The target was a DUF4352 domain-containing protein from Pontibacter.

Target sequence: MKTKLTLTCAIAALAALASCGKKDEVAPKPIAVDKTVEFKVFASKDYSKSYQADDEVRIYLSIRRRNKKTLESTVVFDTTFYKKLKELPLESNPITINKKISNVIVEDEWVDIGSGARVGGFGYGGTQPFPEDETVKSIEVEW

Starting nanobody, numbered sequentially along the chain: DVQLVESGGGLVQPGGSLRLSCAASESMFEFQPMAWYRQGPGEQRELVAVIDPDGVANYADSVKGRFTISRDNAKNMVYLLMSNLRPEDTAVYYCNRDGVGPWGQGTQVTVSS

Every structure and binding outcome described here was computed, not measured.

The first round combined F31K in CDR1 with D98E in CDR3, and predicted affinity fell far below that of the starting design, which remained the template. Phe31 had rested against the target's Tyr60, Gly116, Ala117, Tyr124 and Gly125, while Asp98 had formed salt bridges with its Arg64 and Arg66. The variant could not be placed reliably. Lysine probably suited the uncharged patch poorly, and the longer glutamate may have misplaced its charge, but the two effects were not separated.

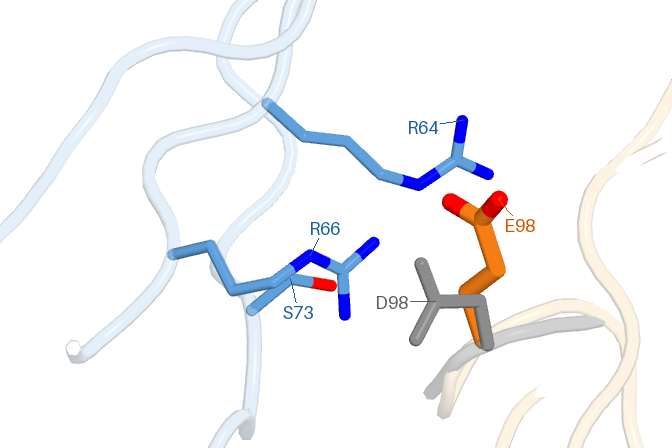
D98E laid onto the earlier pose near target Arg64, Arg66 and Ser73, with the old side chain gray, the new one orange and target residues blue. Only one of the repeated predictions is pictured each time, with dashes for its possible hydrogen bonds; the text goes by what most predictions agree on, which may be fewer bonds.

With Q32Y in CDR1 and N58Y in CDR2, predicted recognition of the target improved, and this variant became the template. Tyr32 lay against the target's Tyr60, as the glutamine had, and position 58 exchanged the target's Leu71 for Trp110. Binder Asp52 gained a hydrogen bond to target Thr127, while Ser27 lost one to target Arg58. Pairing aromatic rings with aromatic partners plausibly helped, although neither edit could be credited alone.

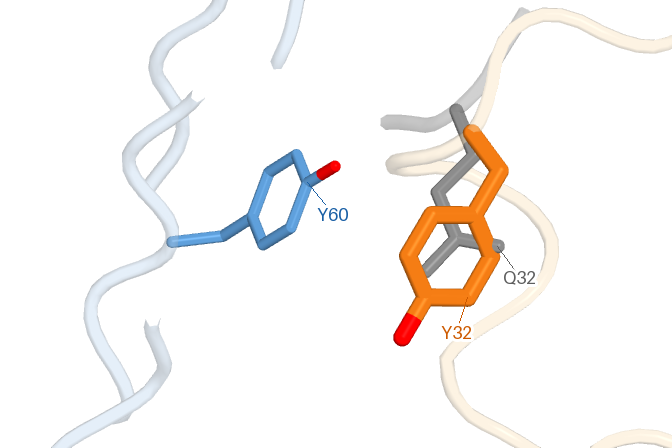
Q32Y beside target Tyr60.

R97Y, in CDR3, reduced modelled target engagement relative to the template and was dropped. Arg97 had only grazed the target's Asp78, yet its replacement left no dependable pose. A positive charge near that carboxylate may have mattered more than the sparse contact suggested.

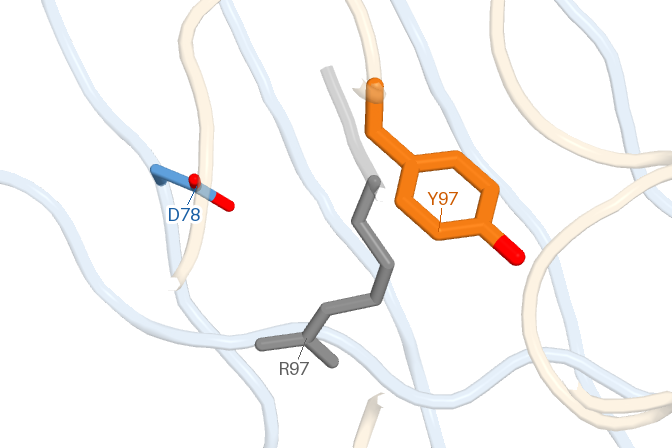
R97Y near target Asp78.

The next round paired Y58H in CDR2 with G99Q in CDR3, and predicted affinity declined from the template. Tyr58 had leaned on the target's Trp110, and Gly99 had lain at the fringe of its Ser73 and Val75. The binding mode became uncertain, so neither the smaller ring nor the added side chain could be singled out, and neither was kept.

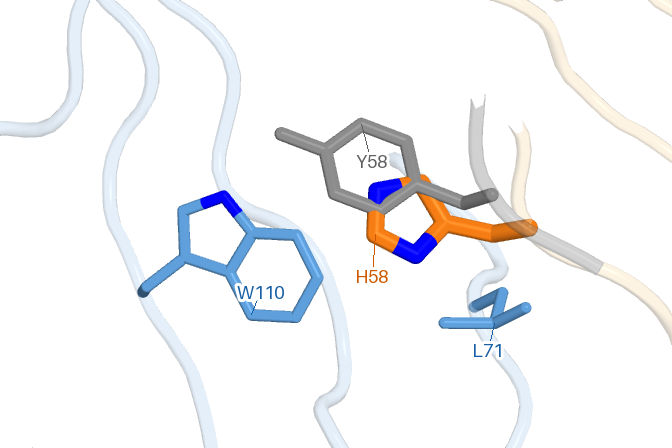
Y58H with target Leu71 and Trp110.

With G99Q alone, predicted recognition was far poorer than in the template, again without a trustworthy pose. This edit was therefore sufficient to do damage, leaving no clear evidence against His58. Glycine may have allowed a close approach to the target's Ser73, or a loop conformation that glutamine disfavored.

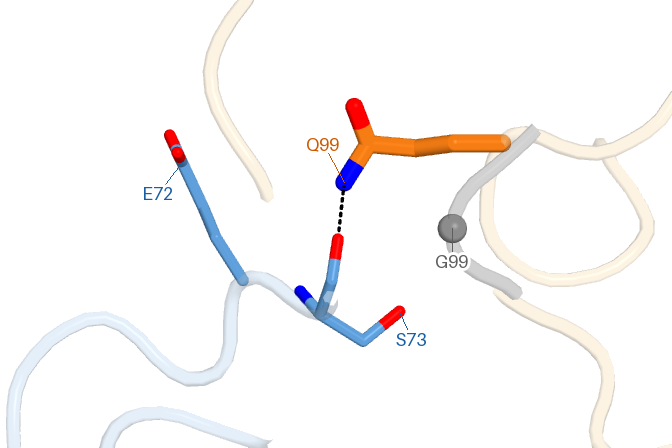
G99Q near target Glu72 and Ser73.

P33M in CDR1 together with D98F in CDR3 lowered computed engagement, and the template stood. Pro33 had touched the target's Arg64, while Asp98 had made a salt bridge to its Arg66 and hydrogen bonds to Arg64 and Ser73. No reliable complex emerged. Phenylalanine removed a charge suited to this basic patch, and losing proline may have loosened CDR1; either could have been responsible.

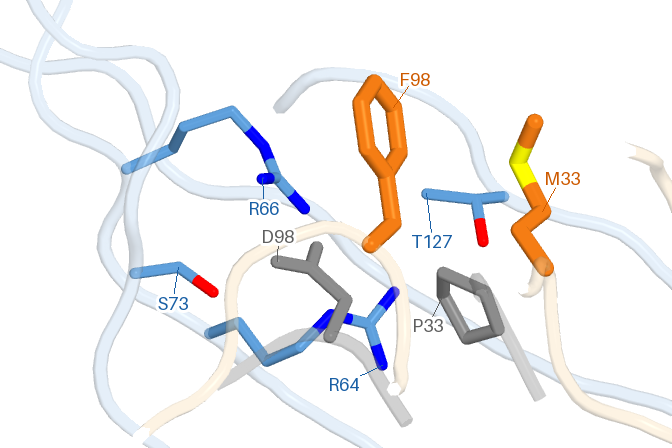
D98F and P33M with target Arg64, Arg66, Ser73 and Thr127.

D54N, in CDR2, raised predicted affinity and was carried into the template. Asp54 had hardly reached the target's Gly125 and Thr127, whereas Asn54 formed a hydrogen bond with the Gly125 backbone. Binder Asp52 and Pro53 also gained packing on this strand. A neutral amide can donate hydrogen bonds as well as accept them, which probably suited the exposed backbone better than a carboxylate did.

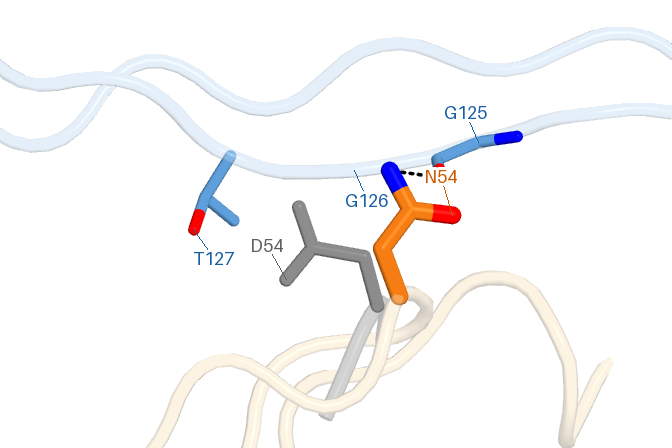
D54N alongside target Gly125, Gly126 and Thr127.

In the D52T variant, also in CDR2, predicted recognition surpassed that of the template, and the edit was retained. Asp52 had made hydrogen bonds with the target's Thr127; threonine gave these up but kept the packing. Binder Asn54 now met target Gly126 and bonded to the Thr127 backbone, and Tyr58 reached target Leu71, although Glu30 and Pro53 each lost a contact. Removing a second charge from the loop may have let it settle more favorably against the uncharged strand.

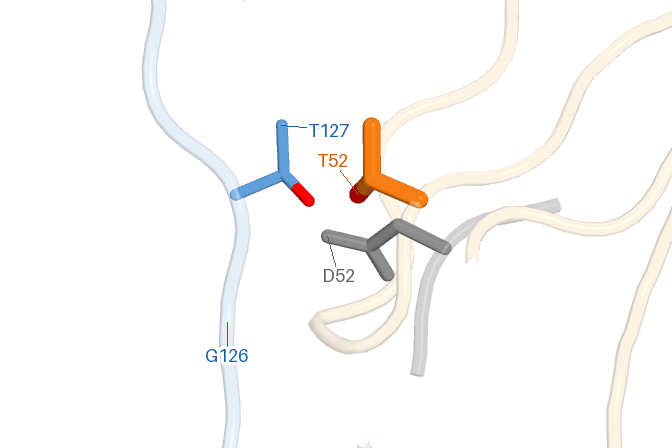
D52T beside target Gly126 and Thr127.

M28D in CDR1 and Y59M in CDR2 together increased modelled engagement, and both entered the template. Met28 had lain against the target's Arg58 and Arg118, and Asp28 formed salt bridges with both. Position 59 only brushed target Leu71 before and after, while binder Pro53 regained its contact with target Gly125. Charge complementarity at position 28 was the likelier explanation, though it was not tested alone.

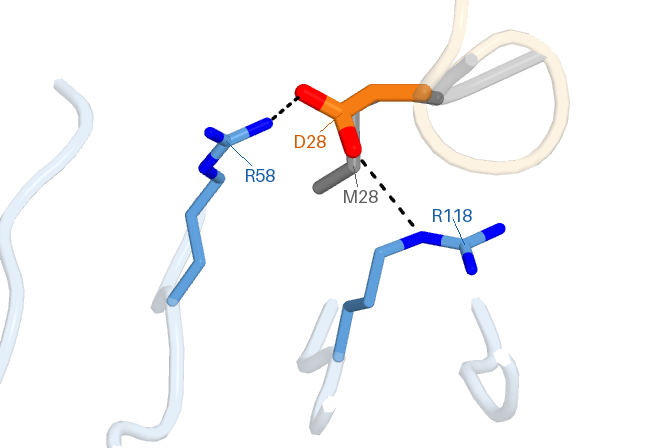
M28D with target Arg58 and Arg118.

Y32L in CDR1 with V50A in CDR2 brought a steep decline in predicted affinity, and both were discarded. Leu32 kept no consistent contact where tyrosine had met the target's Tyr60, and Ala50 scarcely reached target Arg66, against which valine had packed. Binder Tyr58 picked up Arg66, but Glu30 lost target Tyr124 and Pro53 lost Gly125. Shrinking two side chains at once probably left the interface underfilled.

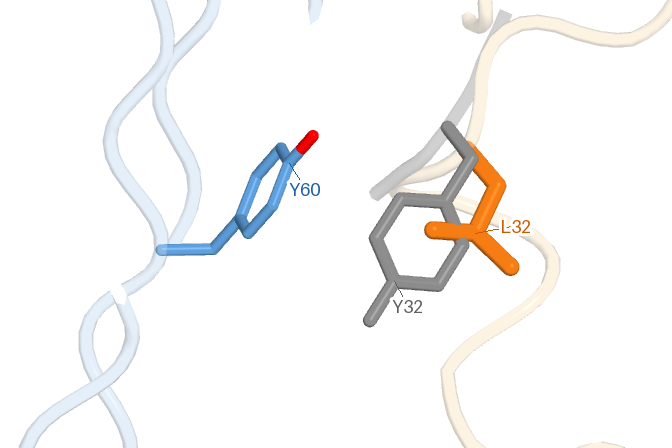
Y32L near target Tyr60.

With S27Q, in CDR1, predicted recognition was about equal to that of the template, which was kept. Ser27 had bonded through its backbone to the target's Arg118, whereas Gln27 made no persistent contact. That hydrogen bond apparently contributed little.

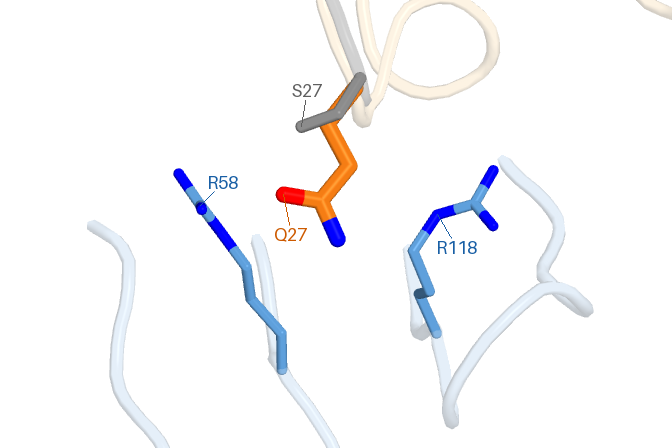
S27Q near target Arg58 and Arg118.

Y58W, in CDR2, weakened computed engagement and was not adopted. Tryptophan kept the tyrosine's contacts with the target's Leu71 and Trp110 and added Arg66 and Asp112. These contacts did not explain the decline, though the larger ring may have fitted awkwardly among charged neighbors. Touching more of the target did not guarantee a better prediction.

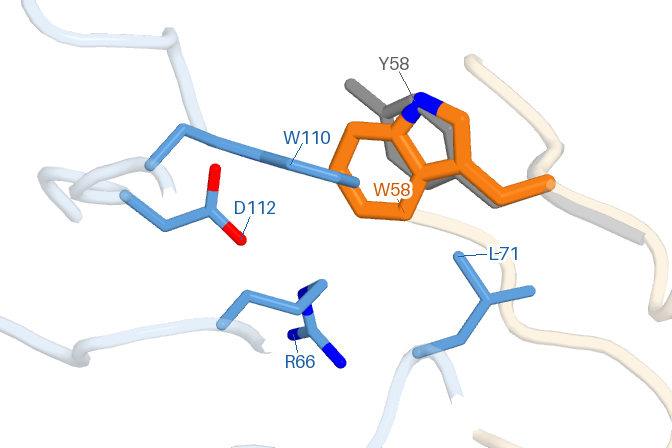
Y58W among target Arg66, Leu71, Trp110 and Asp112.

For Y32I, in CDR1, predicted affinity fell below the template's, so tyrosine stayed. Ile32 made only glancing contact with the target's Tyr60 and Arg64. Some packing shifted elsewhere, and binder Asp28 lost its salt bridge to target Arg118, Glu30 lost Tyr124 and Pro53 lost Gly125. This single edit suggested that the tyrosine ring helped seat the surrounding loops in a way a branched aliphatic group could not.

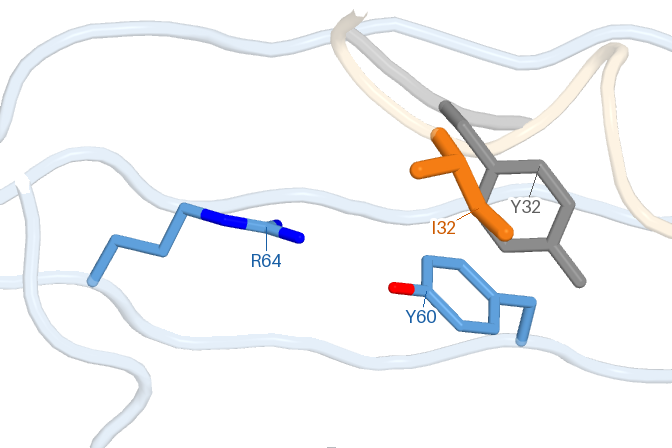
Y32I near target Tyr60 and Arg64.

In the variant carrying Y32R in CDR1 and R97K in CDR3, predicted recognition was far poorer, and the template was unchanged. Arg32 still lay against the target's Tyr60 and formed a salt bridge with its Asp78. Arg97 had held that bridge in the template, but Lys97 merely skimmed target Arg64. The binder's contacts with target Tyr124 and Gly125 were again weakened. Moving the bridge evidently did not compensate for the changes, although the blame could not be divided.

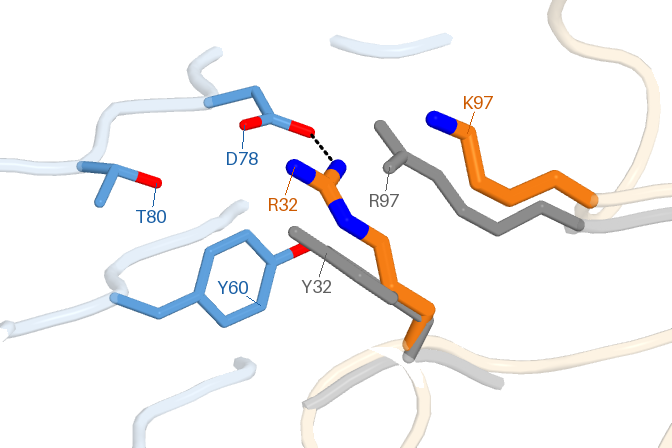
Y32R and R97K with target Tyr60, Asp78 and Thr80.

F31T in CDR1 with P53A in CDR2 sharply reduced modelled engagement, and neither was kept. Phe31 had nestled among the target's Arg58, Tyr60, Gly116, Ala117, Arg118 and Tyr124, and Pro53 had covered its Gly125 and Gly126. The variant had no credible pose. Glycines leave a flat, open surface that rings can cover, and the smaller replacements probably failed to do so, though their separate costs remained unknown.

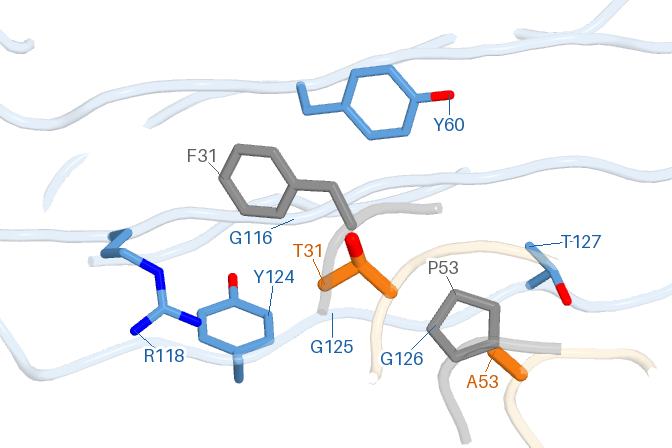
F31T and P53A with target Tyr60, Gly116, Arg118 and the Tyr124 to Thr127 stretch.

The best design carried M28D, Q32Y, D52T, D54N, N58Y and Y59M. It had a confidently modelled interface and was predicted to bind far better than the starting nanobody.

Final sequence: DVQLVESGGGLVQPGGSLRLSCAASESDFEFYPMAWYRQGPGEQRELVAVITPNGVAYMADSVKGRFTISRDNAKNMVYLLMSNLRPEDTAVYYCNRDGVGPWGQGTQVTVSS

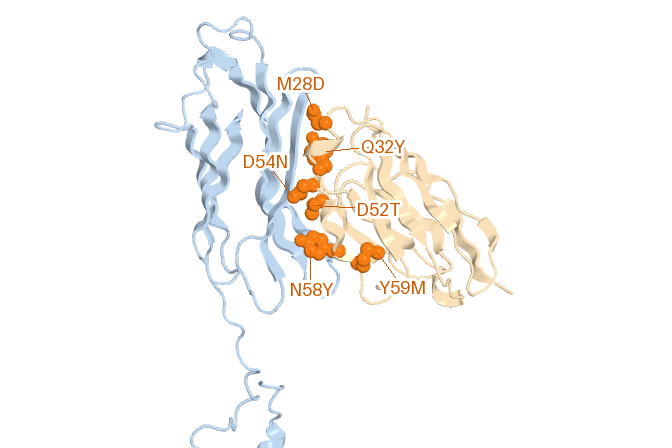
The whole final complex, with the target pale blue, the binder pale orange and side chains that differ from the start as orange spheres.

Against this target, the predictions favored a binder that matched charges and covered the strands with well-fitted rings. Acidic Asp28 and Glu30 faced the target's Arg58 and Arg118 patch, Asp98 faced its Arg64 and Arg66, and Arg97 paired with its Asp78. Binder Phe31 covered the surface around target Gly116 and Ala117, Tyr32 met target Tyr60, and Tyr58 met target Leu71 and Trp110. Binder Leu47 and Val50 supplied further packing. Along target Gly125 to Thr127, the preferred side chains were compact and neutral: Thr52, Pro53 and Asn54.

The predictions argued against aspartate at binder positions 52 and 54, isoleucine at 32, tryptophan at 58, tyrosine at 97 and glutamine in place of Gly99. Replacing Phe31 or Asp98 was also disfavored, though only ever in paired edits, whereas position 27 tolerated glutamine.